# Side-chain substitutions in an antibody Fv against a NifU domain protein

The target is a bacterial NIF system FeS cluster assembly NifU C-terminal domain-containing protein.

Target sequence: MIEKIEKALKEIRPSLQADGGDVEFVSVENGIVKVRLTGACGGCPMSQMTLKQGIEKFVKKAVPEILSVEAV

Starting Fv, numbered sequentially along each chain: VH: EVQLQQSGAELVKPGASVKLSCKASGYTFTDSTMHWVKQRPGRGLEWIGRINAKDGALKYNLKFKSKATLTVDKPSSTAYMQLSSLTSEDSAVYYCARESNDPSDDYLYWGQGTTLTVSS VL: QAVVTQESALTTSPGETVTLTCRSSTGAITENFNVNWVQEKPRHLFTGLIGGITNRVPGVPARFSGSLIGNKAALTITGAQTEDEAIYFCALEIVTRLVFGGGTKLTVL

Structure prediction before any mutation:
Amino acid sequence: MIEKIEKALKEIRPSLQADGGDVEFVSVENGIVKVRLTGACGGCPMSQMTLKQGIEKFVKKAVPEILSVEAV
Amino acid sequence: EVQLQQSGAELVKPGASVKLSCKASGYTFTDSTMHWVKQRPGRGLEWIGRINAKDGALKYNLKFKSKATLTVDKPSSTAYMQLSSLTSEDSAVYYCARESNDPSDDYLYWGQGTTLTVSS
Amino acid sequence: QAVVTQESALTTSPGETVTLTCRSSTGAITENFNVNWVQEKPRHLFTGLIGGITNRVPGVPARFSGSLIGNKAALTITGAQTEDEAIYFCALEIVTRLVFGGGTKLTVL
Repeated sequence: MIEKIEKALKEIRPSLQADGGDVEFVSVENGIVKVRLTGACGGCPMSQMTLKQGIEKFVKKAVPEILSVEAV
Repeated sequence: EVQLQQSGAELVKPGASVKLSCKASGYTFTDSTMHWVKQRPGRGLEWIGRINAKDGALKYNLKFKSKATLTVDKPSSTAYMQLSSLTSEDSAVYYCARESNDPSDDYLYWGQGTTLTVSS
Repeated sequence: QAVVTQESALTTSPGETVTLTCRSSTGAITENFNVNWVQEKPRHLFTGLIGGITNRVPGVPARFSGSLIGNKAALTITGAQTEDEAIYFCALEIVTRLVFGGGTKLTVL
């Protein structure tokens, strides 16, 4: 459900922004949510931990039917 | 039942290093993340950092990045925190707290704390 | 950097209902966040009370409940008891970090 995914991402963006990063929704296909990481977290080694253990964990809690969150 | 047994109290000299331990039982250690927390009187609780026991992924509070080193030993289900270049500011009670990697398990479970005293 | 704010002290009486609050500087605390409430008693006795904003840890007395009130997480003690005199911390999980409130000292007189 795109609306629920976007709501969840909107809820966590201020926390990411406080750490100097951000996230944008790109698409969802077959349960795979695609996002763009921006700011300090884009392309750095810690971006995968933020993506998988932060963003993905949060979005799965809000939208249990998704399979994963991946960066584009 | 989830249990975290922390190592005993430490009395150390300034400039030394210390390694604190947190032994876990009652759950699958590698399905969790261990947080470390500092408590000083009148200063509340300060988050030091976290380590994912499955893959070793780390995040530190920037304040503690050059002070603390977090590791895990999977075979013994034990998390470690090493504190380096100790000063009197490091005298505190240190806690480990377990968080499940499963988003449906929301509970933090706490160790009993380890008192560190840095005294000349 | 995120800041979590709690009342510094509250006083109640046995049998009364008291509510402690927990507010985040980064925005509203919604149902999708993980908030834990932790009780500290003397000799560093930390006991988890609530996880996931509303979920009582098994074994915790039913008088403790967690909720959302407006933009804040709340811990309510319905029918406070003298043994509930303690310091209460909220811990907000923000992405990959824990952020603690300053703690509320609850006095029961």

All structures and binding effects described here are computed predictions, not experimental measurements.

## Mutant 1

VH L58F and VH S100T leave predicted affinity about the same, so the starting design is kept. Whether leucine or phenylalanine, VH residue 58 only grazes target M46 and M49. VH T100 lacks the serine's backbone hydrogen bond to target K57, and VH P103 stops packing against that lysine, at no evident net cost.

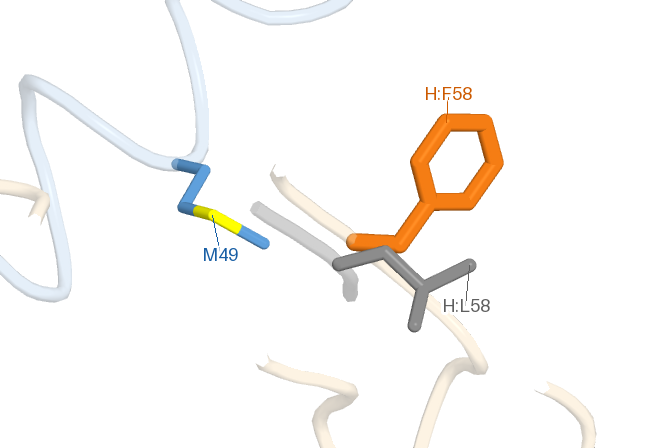
VH L58F beside target M49, with the old side chain in gray, the new one in orange and the target in blue. Each close-up shows one of several predicted models, with close polar atoms joined by dashes; the discussion ignores those that don't recur across predictions.

## Mutant 2

With VH R50P and VL T26I, the modelled interaction gets stronger, and both are carried forward. VH residue 50 trades a hydrogen bond to target Q53 for nonpolar contact with target M49, which VH K59 no longer touches. VL residue 26 loses its contact with target P14. Proline may suit the hydrophobic methionine, but the contacts do not clearly explain the gain.

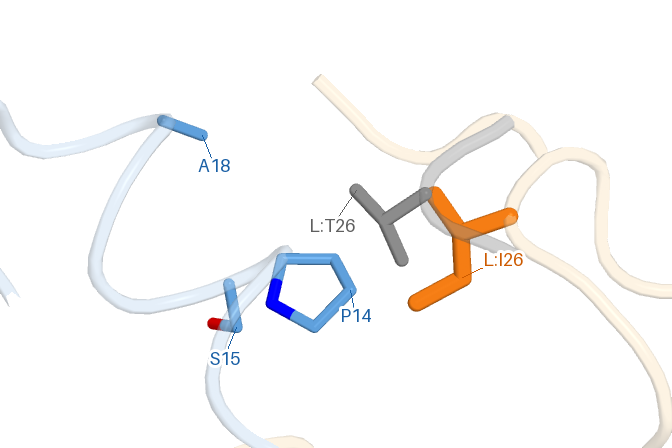
VL T26I with target P14, S15 and A18.

## Mutant 3

VH D102P, VL N34G and VL G52L make a poorer predicted binder than the best design so far and are discarded. The original residues only brush target K57 or K61. The new proline rests against target K57, and VH T33 and VL I26 gain contacts. However, VH S100 loses its hydrogen bond to target K57, VH D106 its salt bridge to target K61, and VL T30 its hydrogen bond to target E11. These indirect polar losses may outweigh the gains.

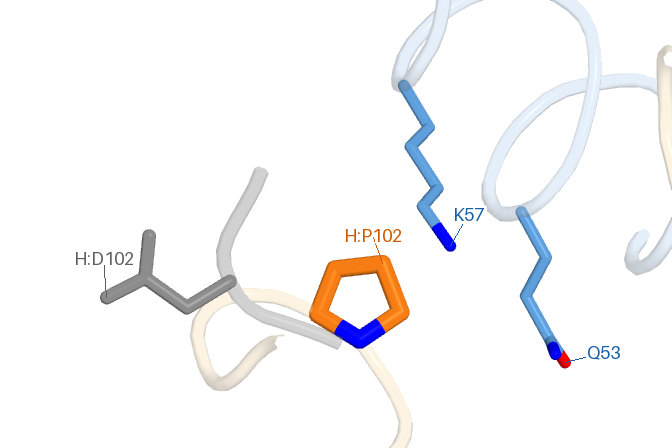
VH D102P with target Q53 and K57.

## Mutant 4

Computed binding goes down with VH P50F, VH I51A and VL V95Y, and none is kept. VH F50 preserves the contact with target M49, while VH A51 loses a marginal one. VL Y95 retains the valine's contacts with target I12, L16 and G54, reaches target S15 and T50, and hydrogen-bonds to target D19. The added contacts do not explain the decline; the tyrosine may crowd the site, or the alanine may weaken support for its loop.

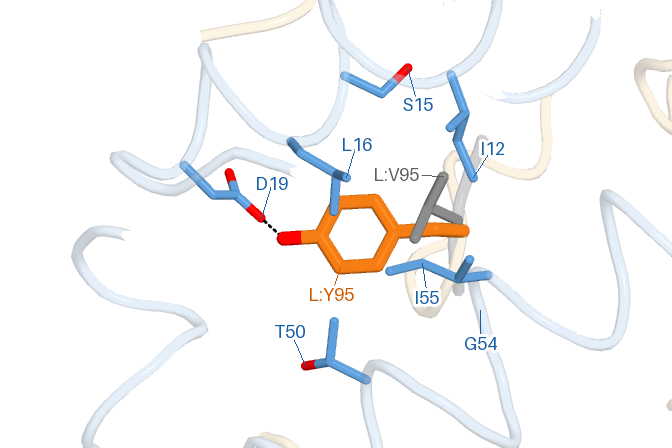
VL V95Y among target I12, S15, L16, D19, T50 and G54.

## Mutant 5

VH K59G with VL F33Y is strongly disfavored by the calculation and is dropped. Glycine removes the lysine's salt bridge to target D19 and most of its contact with target M46. VL Y33 still lies against target E11 and F58 and adds backbone-mediated hydrogen bonds with target E11 and K61. The lost charge pair is a plausible cause, although the tyrosine's hydroxyl may also be costly to bury.

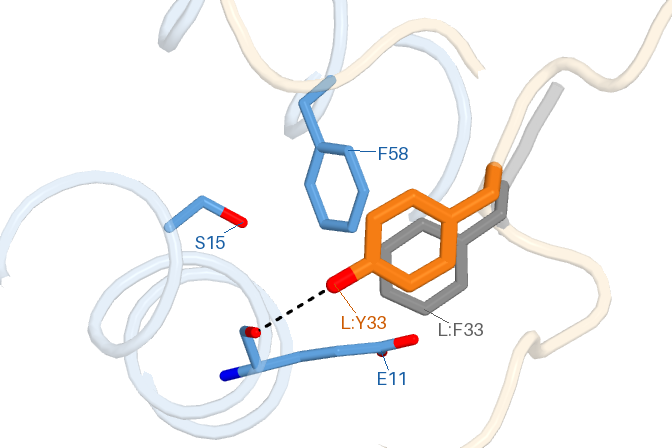
VL F33Y with target E11, S15 and F58.

## Mutant 6

Predicted affinity is much lower with VH A57W, VL N32S and VL I94G, so the best design so far stands. VL S32 keeps the hydrogen bond to target E11 but no longer reaches target A62, and VL G94 gives up contact with target S15. The tryptophan covers target M49 and Q53, while VH P50 and VL T96 lose their contacts there. The large ring may displace its neighbors just as the smaller residues thin the packing elsewhere.

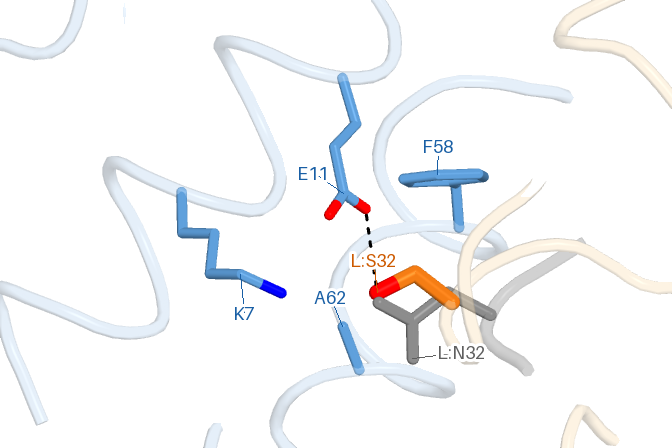
VL N32S with target K7, E11, F58 and A62.

## Mutant 7

The modelled interaction gets weaker with VH P103V, VH D106I and VL F33L, which are set aside. Valine meets target K57 as proline does. Isoleucine, being uncharged, cannot replace the aspartate's salt bridge to target K61, and leucine touches target F58 but not target E11. Either loss could account for the result.

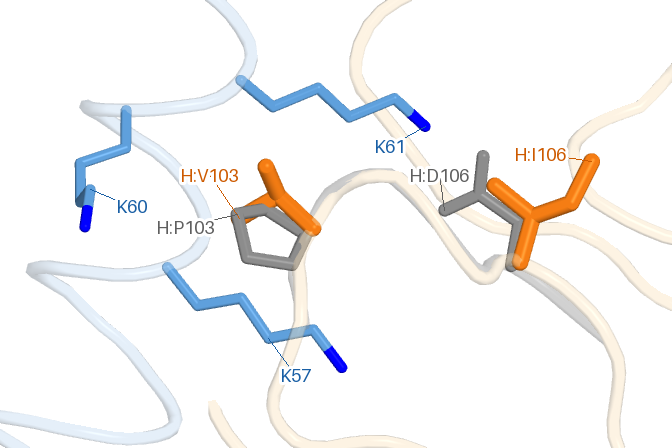
VH P103V and VH D106I with target K57, K60 and K61.

## Mutant 8

VH P50R, VL I94Y and VL V95G give a better predicted binder, which becomes the best design so far. The restored arginine again hydrogen-bonds to target Q53. Where isoleucine touches only target S15, VL Y94 spans target P14 and S15 and hydrogen-bonds to the latter's backbone. VL G95 surrenders the valine's packing against target I12, L16 and G54. Glycine may let the loop seat the neighboring ring, though the substitutions are not tested separately.

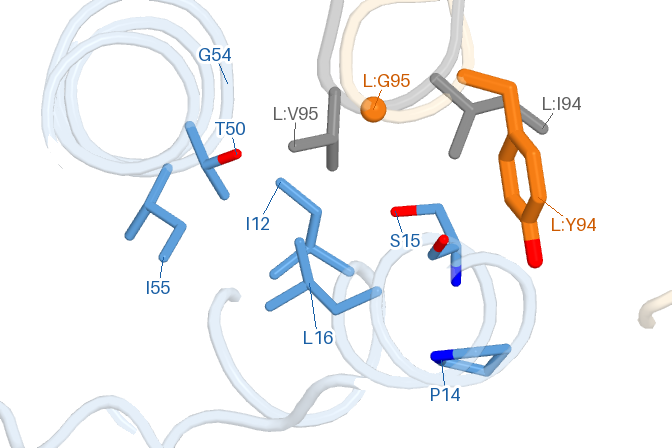
VL V95G and VL I94Y with target I12, P14, S15, L16 and G54.

## Mutant 9

With VH R50T and VL Y94F, computed binding goes down sharply, and the pair is rejected. The short threonine loses the hydrogen bond to target Q53, although VH N52 forms one instead. VL F94 still touches target S15 but loses the hydrogen bond and the contact with target P14, while VL F33 comes away from target E11. This mutant alone cannot show which substitution matters more.

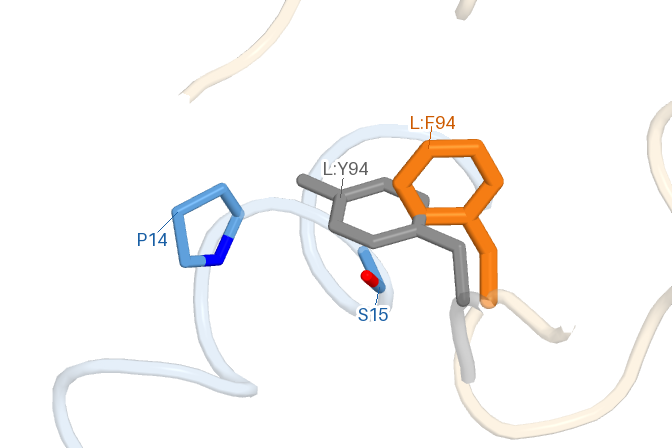
VL Y94F with target P14 and S15.

## Mutant 10

VH P103W, VL F33N and VL N34D produce a far poorer predicted binder and are not retained. The complex cannot be modelled reliably, so only the old contacts offer clues. VH P103 sits against target K57, K60 and K61, where tryptophan may not fit. Asparagine probably cannot replace the ring of VL F33 against target E11 and F58. VL N34 has little contact to lose.

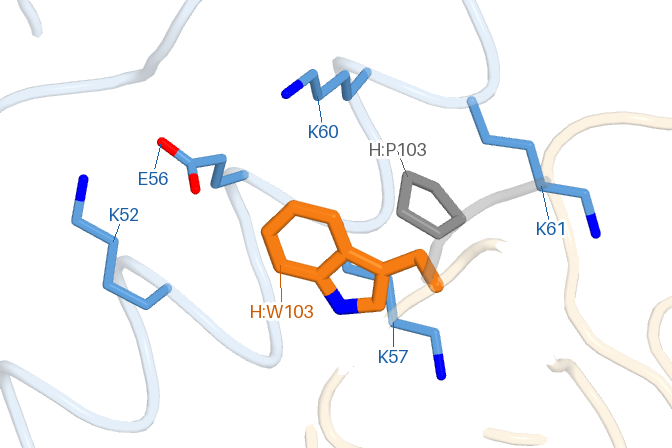
The site of VH P103W, with target K57, K60 and K61.

## Mutant 11

The calculation heavily disfavors VH E99R, VH S100T and VL Y94F together, leaving the best design so far unchanged. Again, no dependable binding geometry emerges. Before substitution, VH E99 forms a salt bridge with target K57, VH S100 hydrogen-bonds to the same residue, and VL Y94 engages target P14 and S15. Arginine would bring positive charge close to the lysine, making repulsion a likely contributor.

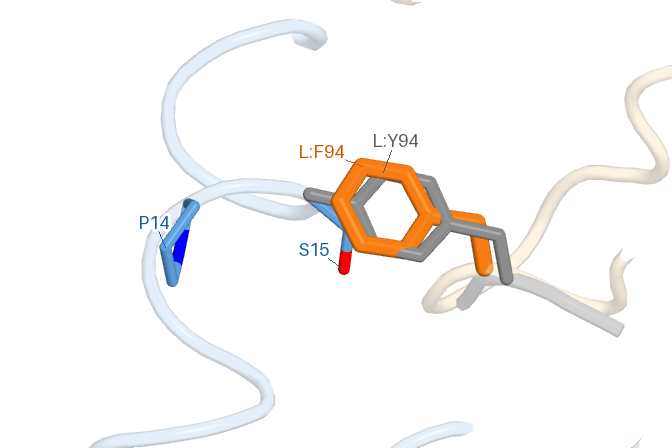
The site of VL Y94F, with target P14 and S15.

## Mutant 12

Predicted affinity is higher with VH L58M, VH E99D and VH D106E, and all are carried forward. VH M58 remains peripheral. The shorter VH D99 keeps the salt bridge to target K57, which now also pairs with VL E93. The longer VH E106 keeps its bridge to target K61 and also lies along that residue. VH P103 loses contact with target K61, but VL F33 gains a backbone hydrogen bond to it. Adjusting length while conserving charge appears to improve the fit around these lysines.

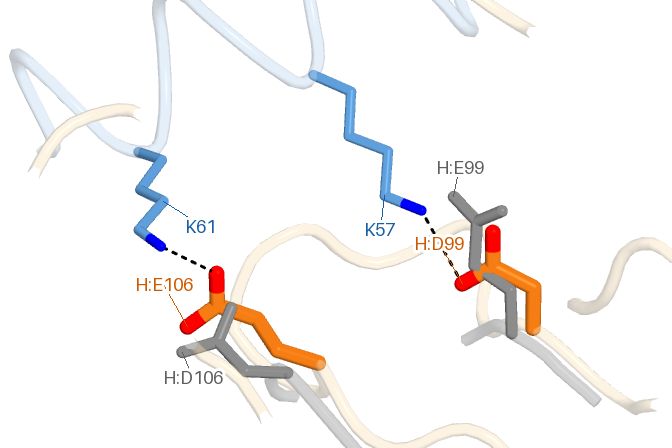
VH D106E and VH E99D with target K57 and K61.

## Mutant 13

With VL T30S, VL F33Y and VL G95V, the modelled interaction gets much weaker, and the mutant is discarded. Serine and tyrosine both hydrogen-bond to target E11, but neither packs against it as its predecessor does. Valine touches target I12, S15 and G54 but lacks the backbone hydrogen bond that glycine now makes with target S15. Losing that bond or the close fit around target E11 may be responsible.

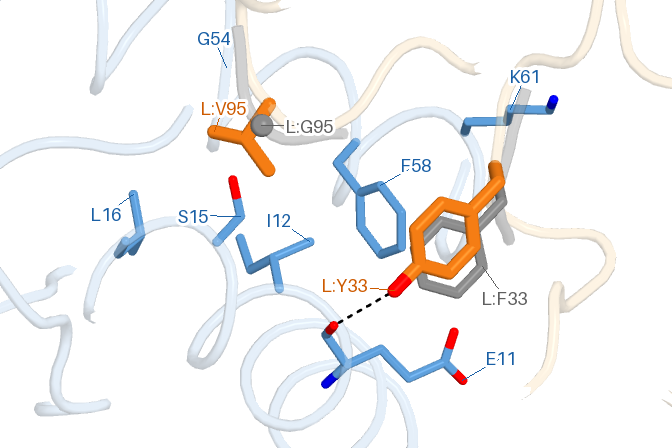
VL F33Y and VL G95V with target E11, I12, S15, G54 and F58.

## Mutant 14

VH M58A with VL Y94F is favored by the calculation and becomes the best design so far. Alanine, like methionine, only skims target M46 and M49. Phenylalanine loses the hydrogen bond to target S15 but this time stays against both target P14 and S15. No new contact explains the gain. The result does suggest that the hydroxyl is dispensable, and that mutants 9 and 11 suffer mainly from their VH substitutions.

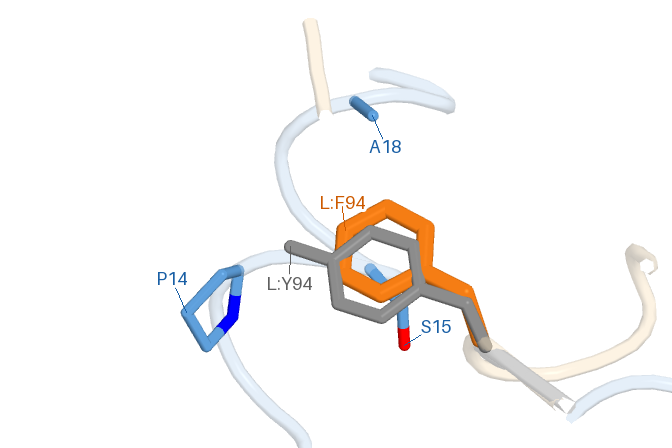
VL Y94F with target P14, S15 and A18.

## Mutant 15

Computed binding goes down steeply with VH R50W, VH A57W and VL N32A, and none is adopted. Alanine still touches target F58 and A62 but cannot make the asparagine's hydrogen bond to target E11. VH W50 hardly reaches target Q53, the arginine's partner. VH W57 meets target P45, while VH K59 and VL T96 lose contact with target M49 and VH N52 gains it. Both the missing bond and the added bulk may contribute.

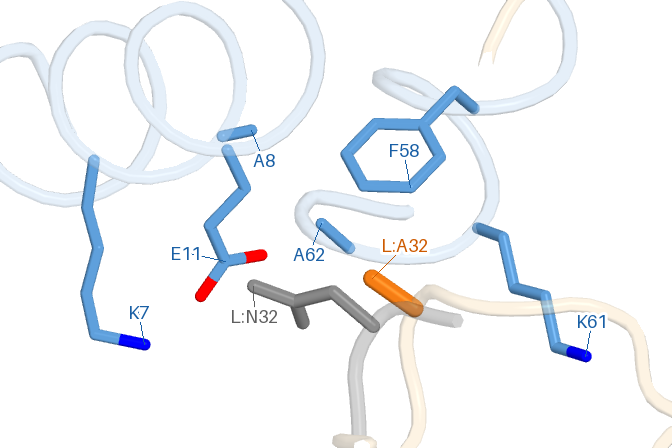
VL N32A with target E11, F58 and A62.

## The final design

Mutant 14 is the best overall and a far better predicted binder than the starting Fv, with a confidently modelled interface. It carries VH L58A, E99D and D106E, and VL T26I, I94F and V95G.

Final sequences: VH: EVQLQQSGAELVKPGASVKLSCKASGYTFTDSTMHWVKQRPGRGLEWIGRINAKDGAAKYNLKFKSKATLTVDKPSSTAYMQLSSLTSEDSAVYYCARDSNDPSDEYLYWGQGTTLTVSS VL: QAVVTQESALTTSPGETVTLTCRSSIGAITENFNVNWVQEKPRHLFTGLIGGITNRVPGVPARFSGSLIGNKAALTITGAQTEDEAIYFCALEFGTRLVFGGGTKLTVL

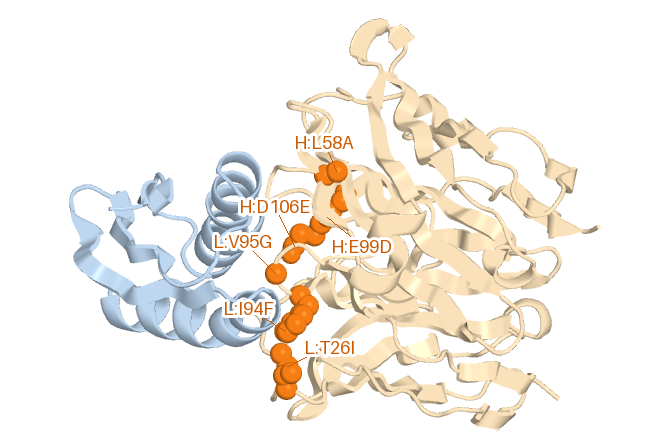
The final complex, with the target in pale blue, the Fv in pale orange and side chains that differ from the start as orange spheres.

## What the predictions favor

The predictions favor complementary charges: acidic VH D99 and VL E93 at target K57, acidic VH E106 at target K61, and basic VH K59 and VL R97 at target D19.

Around target E11 and F58, they favor phenylalanine at VL 33, supported by the hydrogen-bonding VL T30 and N32. Target P14 and S15 are best matched by an aromatic ring at VL 94 followed by glycine. Compact VH P103 fits against target K57 and K60, while VL T96 covers target M49 and Q53. Arginine and proline at VH 50 each appear in an improved design, and VH 58 tolerates varied nonpolar side chains.

The calculations argue against removing or reversing the paired charges, replacing VL F33 even with tyrosine, shortening VL N32, and placing large rings at VH 50, VH 57, VH 103 or VL 95. Because every mutant combines substitutions, each of these preferences remains an inference about predicted binding.